# Side-chain swaps in a minibinder against a CBS domain-containing protein

The target was a CBS domain-containing protein from unclassified Chloroflexota.

Target sequence: MPAVVRDTRTVEQVMSGQFAFCFPSTGLAQAARMMAQNRVIELPVIVDQRCLGYVSYLDILQRYVKAQLDARAADLVRTPLPEVRPDLPLADGVALLRESGRQLVLVTTSAGMPLGALTVRDVSRAMAAAA

Starting binder sequence: QEYTEEEYEEQNILMNIYYVYKRTGSAKKTYEWAKKVFGEDAPVIKNVLNPDNLSDEELEEKIKELEEKGKVLYEKEVQ

This is the structural model for those sequences.
Amino acid sequence: MPAVVRDTRTVEQVMSGQFAFCFPSTGLAQAARMMAQNRVIELPVIVDQRCLGYVSYLDILQRYVKAQLDARAADLVRTPLPEVRPDLPLADGVALLRESGRQLVLVTTSAGMPLGALTVRDVSRAMAAAA
Amino acid sequence: QEYTEEEYEEQNILMNIYYVYKRTGSAKKTYEWAKKVFGEDAPVIKNVLNPDNLSDEELEEKIKELEEKGKVLYEKEVQ
Repeated sequence: MPAVVRDTRTVEQVMSGQFAFCFPSTGLAQAARMMAQNRVIELPVIVDQRCLGYVSYLDILQRYVKAQLDARAADLVRTPLPEVRPDLPLADGVALLRESGRQLVLVTTSAGMPLGALTVRDVSRAMAAAA
Repeated sequence: QEYTEEEYEEQNILMNIYYVYKRTGSAKKTYEWAKKVFGEDAPVIKNVLNPDNLSDEELEEKIKELEEKGKVLYEKEVQ
């Protein structure tokens, strides 16, 4: 794949600027619907311009199995969700996705403000377009 | 019970509208984000933000109204 070998794009050029996220108070049913709507299985939890972590679809599913449906995202937050700067080379962002085992990494300013997310799907799209 | 589940969902959508509008300064980007993230049939989206008939000016007015409501809710959320 010649374009893959020569890929000089940064994370911000590939990332989802309009990414789905939730607040600590988000209900599990709403979070699950947001995940389905956006075809993601991990959802960042963001408040006050900072990321607290993420919620996993499997953890929500486990709450449904146990009939514990009144929980909120705050009850299920996992840490850490990796963060990168927007100018990081795409290849390094892909490596971080692989090393962390996450489905996304958050793209933040130097102050930690979320700008977007680099998801596995974003990478897949970028790879397909380069082919 | 203070609010129904649908009312909590509406409050969450309003907080998101505030957060995104604050970051983007753009009613159009905020609407497109909300529609993508929550879906066209979601509360607030289906009942207030009518995509088929809104002028840019009408969209701006509706988003600002929703943003103001969301600000109050968001400020409670960060506490």

All structures and binding effects described here were computed rather than measured.

## Trial 1: M15W

Under M15W, the interface was predicted to become weaker, and the starting design remained the running best. Met15, in the binder's first helix, had rested against target Phe23. With tryptophan there, the complex could not be modelled reliably, possibly because the rigid ring was too bulky for the site.

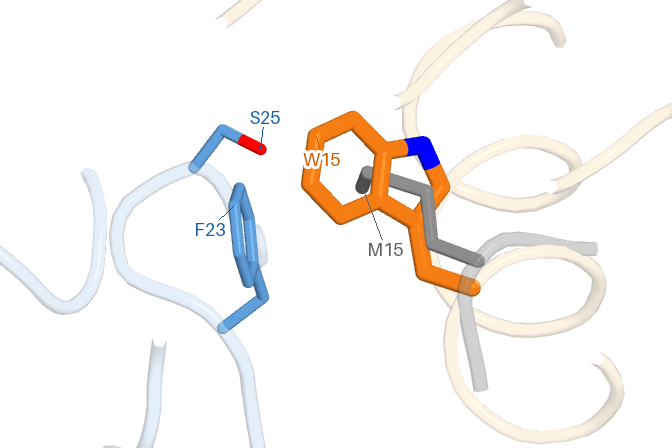
M15W beside target Phe23 and Ser25, with the old side chain in gray, the new one in orange and target residues in blue. The close-ups each come from a single predicted structure, whose polar contacts are dashed; the text goes by what most predictions agree on, which may be fewer bonds.

## Trial 2: N12D

Applied to the running best, N12D favored predicted binding and was carried forward. Binder Asn12, in the first helix, had touched target Thr26 and Gln30 but hydrogen-bonded only to Thr26. Asp12 bonded to Gln30 as well, suggesting that a similarly sized side chain with a second acceptor oxygen suited these polar neighbors.

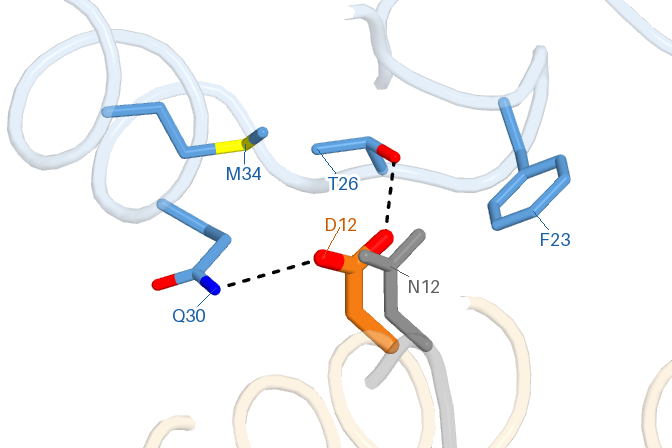
N12D with target Phe23, Thr26, Gln30 and Met34.

## Trial 3: W33R and K36H

For W33R with K36H, the prediction was no change in binding, and neither swap was kept. In the binder's second helix, Arg33 lay against target Gln18 and Phe21 as tryptophan had, adding a hydrogen bond to the Phe19 backbone. Binder residue 36 bonded to target Gln37 through its own backbone, which histidine preserved.

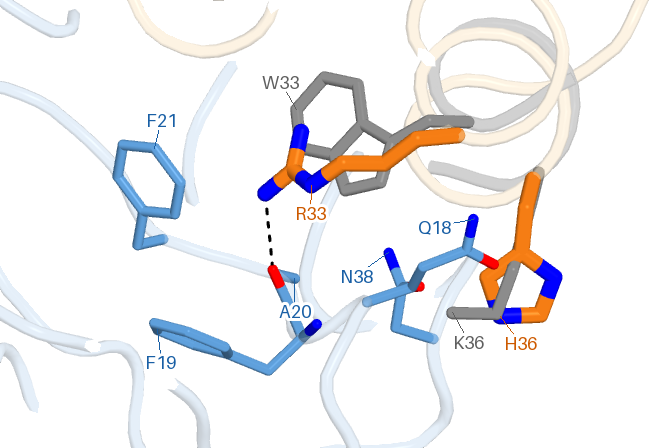
W33R and K36H with target Gln18, Phe19, Ala20, Phe21 and Asn38.

## Trial 4: E9D and E77Q

Versus the running best, the variant with E9D and E77Q was the weaker predicted binder and was dropped. Binder Asp9 retained the salt bridge to target Arg33 and gained a backbone hydrogen bond to Gln30, but no longer packed against Arg33. In the binder's third helix, Gln77 kept the hydrogen bonds to target Ser25 without the close packing. Looser contact at either site may have been responsible.

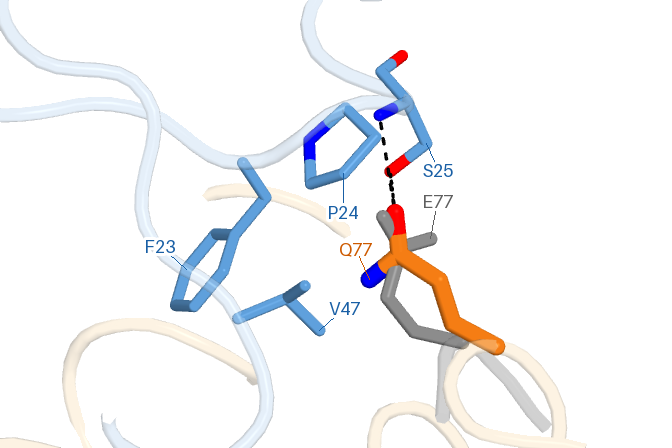
E77Q with target Phe23, Pro24, Ser25 and Val47.

## Trial 5: D12N and V37W

With D12N and V37W, the modelled interaction was severely undermined, and both were discarded. No dependable binding arrangement emerged. Binder Val37, in the second helix, had sat against target Ala20, its backbone bonded to Asn38. Restoring binder Asn12 only undid the earlier gain, so crowding by tryptophan plausibly explained the further loss.

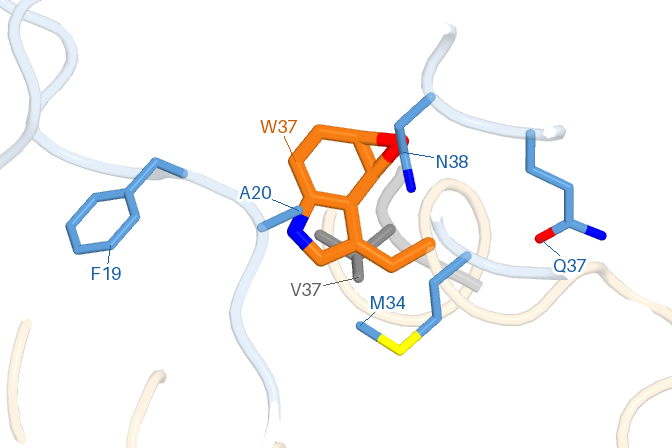
V37W with target Phe19, Ala20, Met34, Gln37 and Asn38.

## Trial 6: V78E

Under V78E, the interface was predicted to become far weaker, and the swap was rejected. Val78, near the binder's C-terminus, had touched target Asp48. The variant could not be placed on the target with confidence, but repulsion between glutamate and that aspartate was a reasonable explanation.

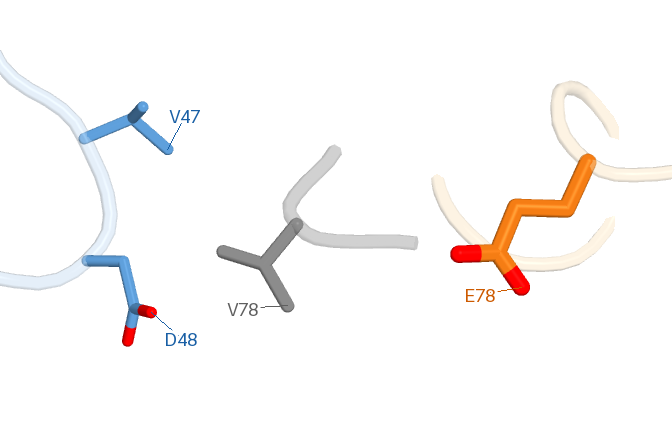
V78E, laid onto the earlier design's pose, with target Val47 and Asp48.

## Trial 7: V37Q

Applied to the running best, V37Q strongly disfavored computed binding and was not kept. Binder Gln37 maintained valine's contacts and added a hydrogen bond to target Asn38. Elsewhere, however, binder Glu9, Tyr19 and Tyr74 lost their packing against target Arg33, Phe23 and Val47, respectively. The longer, polar side chain may have shifted the whole binder, at a cost exceeding the value of the new bond.

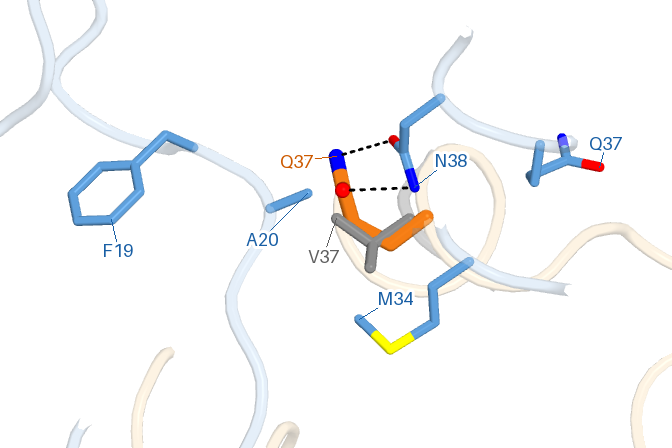
V37Q with target Phe19, Ala20, Met34, Gln37 and Asn38.

## Trial 8: W33Y and V78I

For W33Y with V78I, the prediction was better binding, and both entered the running best. Binder Tyr33 stayed against target Gln18, traded tryptophan's contact with Phe21 for one with Phe19, and hydrogen-bonded to the Phe19 backbone. Binder Ile78, slightly larger than valine, reached target Val47 as well as Asp48. This trial alone could not apportion the gain.

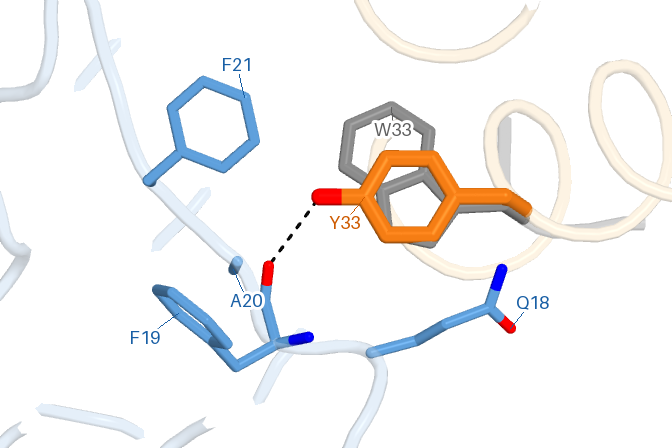
W33Y with target Gln18, Phe19, Ala20 and Phe21.

## Trial 9: K29E

Versus the running best, the K29E variant was expected to bind equally well, and it was not adopted. Lysine and glutamate at this position in the binder's second helix both only grazed target Gln18, which probably explained why reversing the charge mattered so little.

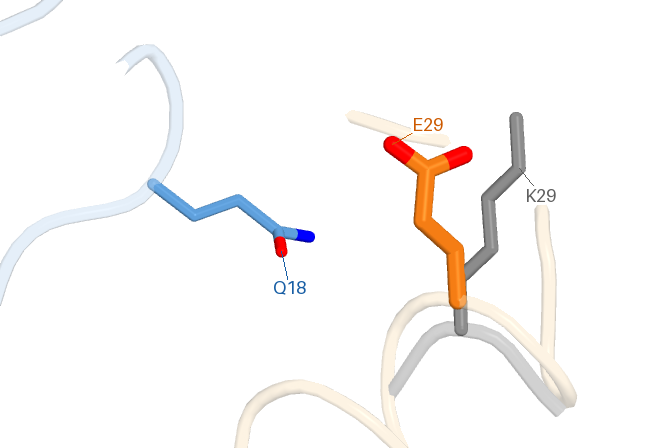
K29E with target Gln18.

## Trial 10: N16H

Due to N16H, the modelled interaction was reinforced, and the variant became the running best. Binder Asn16, in the first helix, had scarcely reached target Phe21 and Phe23. His16 packed against both rings and target Met34, and hydrogen-bonded to the Phe21 backbone. Binder Val37 also gained contact with Met34. Histidine apparently suited this hydrophobic patch by combining a flat ring with a nitrogen able to bond to the backbone.

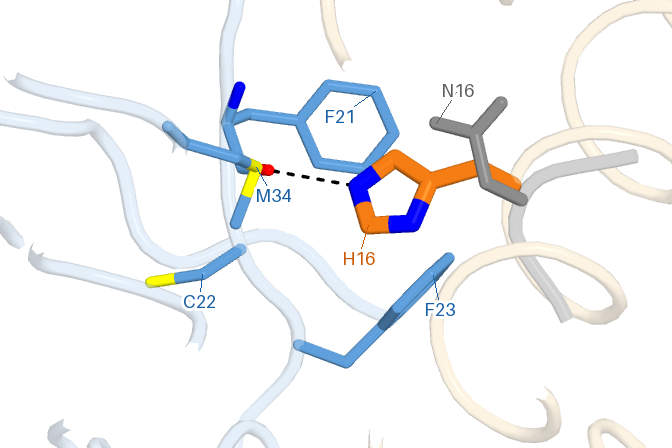
N16H with target Phe21, Cys22, Phe23 and Met34.

## Trial 11: Y8D

Under Y8D, the predicted interface became neither stronger nor weaker, so tyrosine stayed. Binder Tyr8, in the first helix, had leaned on target Arg72, whereas Asp8 formed a salt bridge with it. Charge pairing seemed to compensate for the lost ring contact without improving on it.

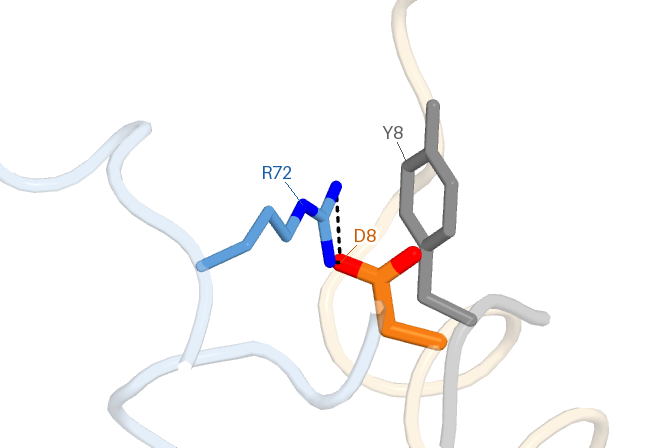
Y8D with target Arg72.

## Trial 12: K29E and I78V

Applied together, K29E and I78V were computed to be binding-neutral and were not retained. Binder Glu29 remained at the fringe of target Gln18. Binder Val78 touched target Val47 and Asp48, while isoleucine in the running best touched only Asp48. Since K29E alone had also been neutral, valine and isoleucine appeared interchangeable, pointing indirectly to W33Y as the main contributor in trial 8.

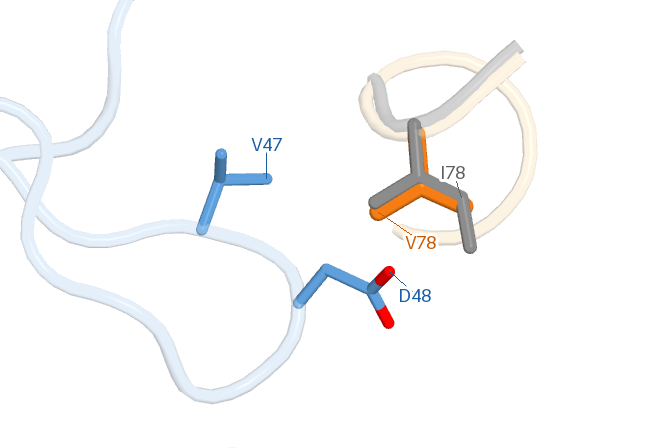
I78V with target Val47 and Asp48.

## Trial 13: M15G

For M15G, the prediction was worse binding, and methionine was retained. Without a side chain, binder residue 15 lost nearly all contact with target Phe23. The missing hydrophobic packing was a likely cause, and glycine's flexibility may also have destabilized the first helix.

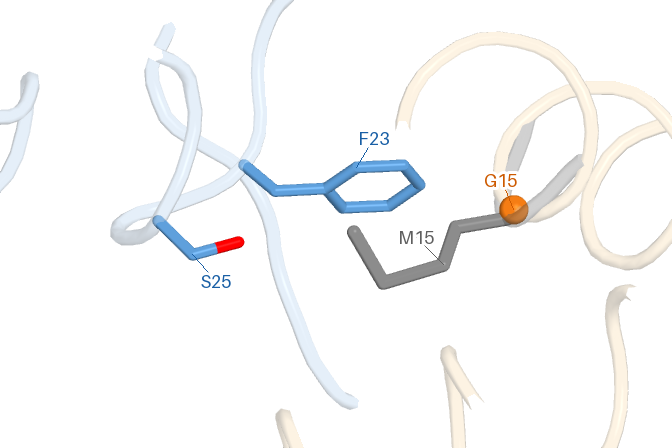
M15G with target Phe23 and Ser25.

## Trial 14: D12P and R23V

Versus the running best, the variant with D12P and R23V was predicted to bind far more weakly and was discarded. Its position on the target was uncertain. Binder Asp12 had hydrogen-bonded to target Thr26 and Gln30, and binder Arg23 to the backbone of target Pro114. Neither new side chain could make such bonds, and proline may have distorted the helix, but the swaps' effects were not separated.

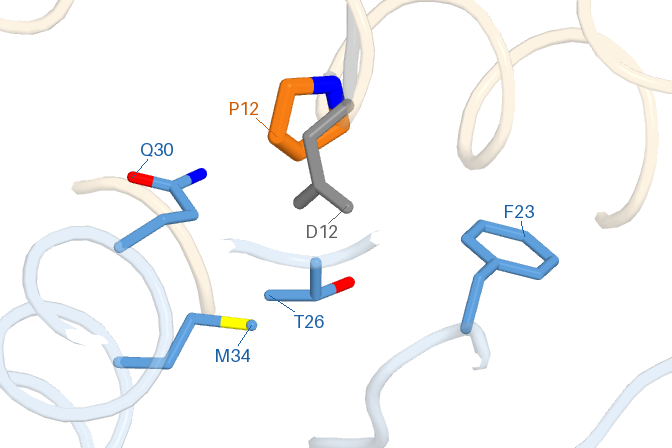
D12P, laid onto the earlier design's pose, with target Phe23, Thr26, Gln30 and Met34.

## Trial 15: E5Q and Y8D

With E5Q and Y8D, the computed strength of the interaction was undisturbed, and the running best stood. Binder residue 5 gave up its salt bridge to target Arg33 for contact with Ala29, while binder Asp8 again replaced ring packing with a salt bridge to target Arg72. This end of the first helix seemed to accept alternative contacts.

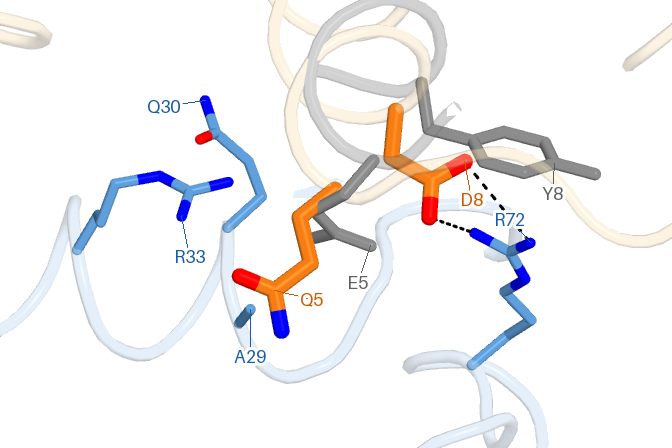
E5Q and Y8D with target Ala29, Gln30, Arg33 and Arg72.

## Trial 16: K36R

Under K36R, the interface was expected to be about as strong as before, and lysine stayed. Binder Arg36 preserved the bond from its backbone to target Gln37 and added a hydrogen bond to the backbone of target Gln18. The addition brought no evident benefit, perhaps because holding a long, flexible side chain in place offset it.

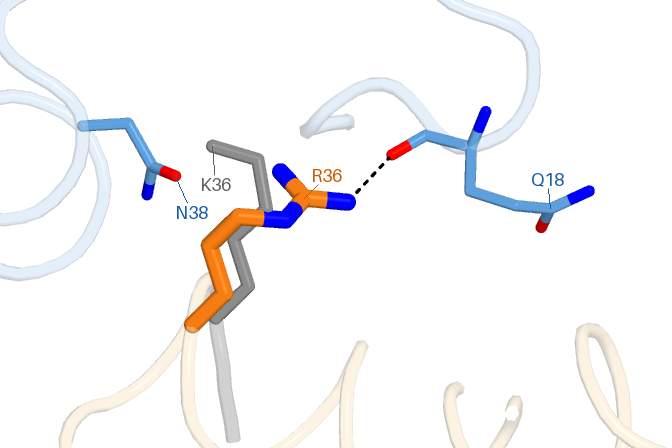
K36R with target Gln18 and Asn38.

## Trial 17: H16M

Applied to the running best, H16M disfavored predicted binding and was rejected. Binder Met16 still lay against target Phe21 and Phe23, but lacked histidine's bond to the Phe21 backbone and its contact with Met34. Hydrophobic contact with the phenylalanines thus appeared to be only part of what histidine supplied.

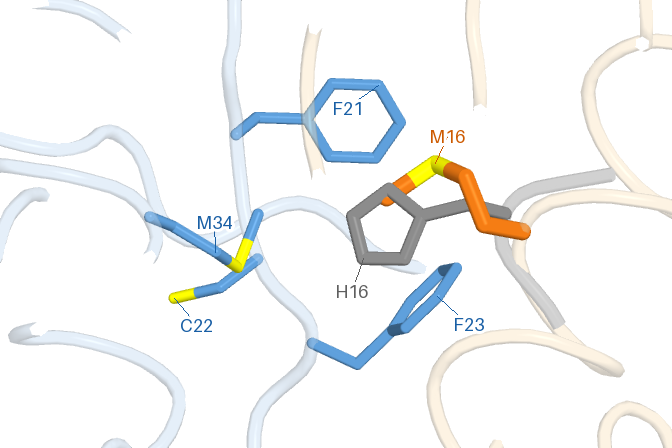
H16M with target Phe21, Cys22, Phe23 and Met34.

## Trial 18: E5N

For E5N, the prediction was essentially unchanged binding, and the swap was not taken forward. The shorter, neutral binder Asn5 lost the salt bridge to target Arg33 and hardly reached that residue. As in trial 15, this charge pair seemed dispensable.

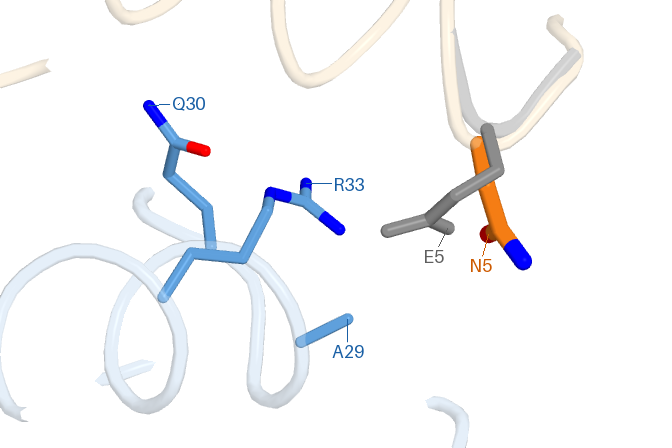
E5N with target Ala29, Gln30 and Arg33.

## Trial 19: M15V

Versus the running best, the M15V variant was the weaker predicted binder and was set aside. Binder Val15 still touched target Phe23, but binder Asp12, Tyr19 and Ile78 lost packing against target Thr26, Ile46 and Asp48, respectively. The short, branched side chain, less suited to a helix than methionine, may have altered how the binder sat.

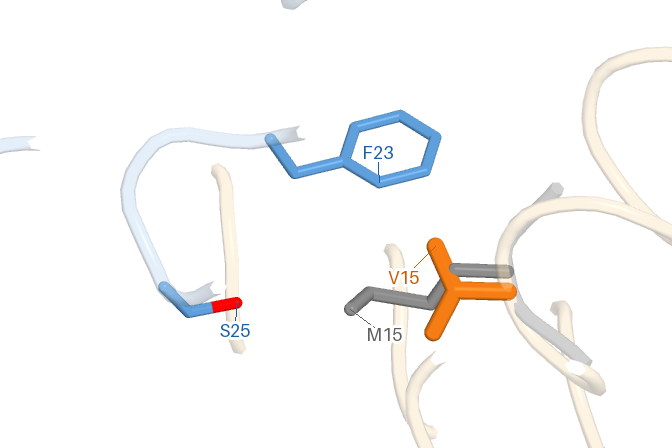
M15V with target Phe23 and Ser25.

## The design with N12D, N16H, W33Y and V78I

The best design overall came from trial 10 and carried N12D, N16H, W33Y and V78I. It was predicted to bind far better than the starting design, and its interface was modelled with confidence.

Final binder sequence: QEYTEEEYEEQDILMHIYYVYKRTGSAKKTYEYAKKVFGEDAPVIKNVLNPDNLSDEELEEKIKELEEKGKVLYEKEIQ

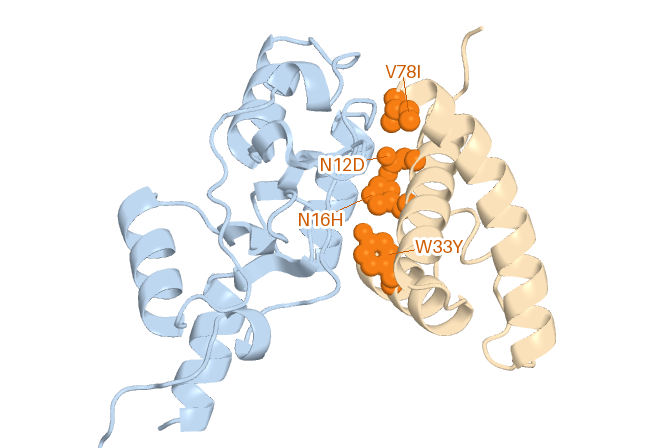
The whole final complex, with the target in pale blue, the binder in pale orange and side chains that differ from the start as orange spheres.

## What the predictions favored against this target

The predictions favored a binder whose first helix covered target Phe21 and Phe23 while hydrogen-bonding to nearby polar groups. On that helix, they preferred a long, flexible methionine at position 15, a histidine able to both pack and bond at 16, and an aspartate at 12 facing target Thr26 and Gln30. On the binder's second helix, they favored a small hydrophobic valine at 37 and probably tyrosine at 33. Either valine or isoleucine served at binder position 78.

Binder Tyr19, Phe38 and Tyr74 added aromatic packing but were never varied. Binder Glu9, Arg23 and Glu77 made polar contacts and were changed only in paired swaps that lowered predicted binding, so keeping them was the cautious choice. Binder positions 5, 8, 29 and 36 tolerated the swaps tried.

In the binder, the predictions argued against tryptophan, glycine or valine at 15, larger side chains at 37, a negative charge at 78 beside target Asp48, and probably proline at 12. An added hydrogen bond or salt bridge was not enough by itself: predicted binding improved where new bonds came with close packing that was largely kept or extended.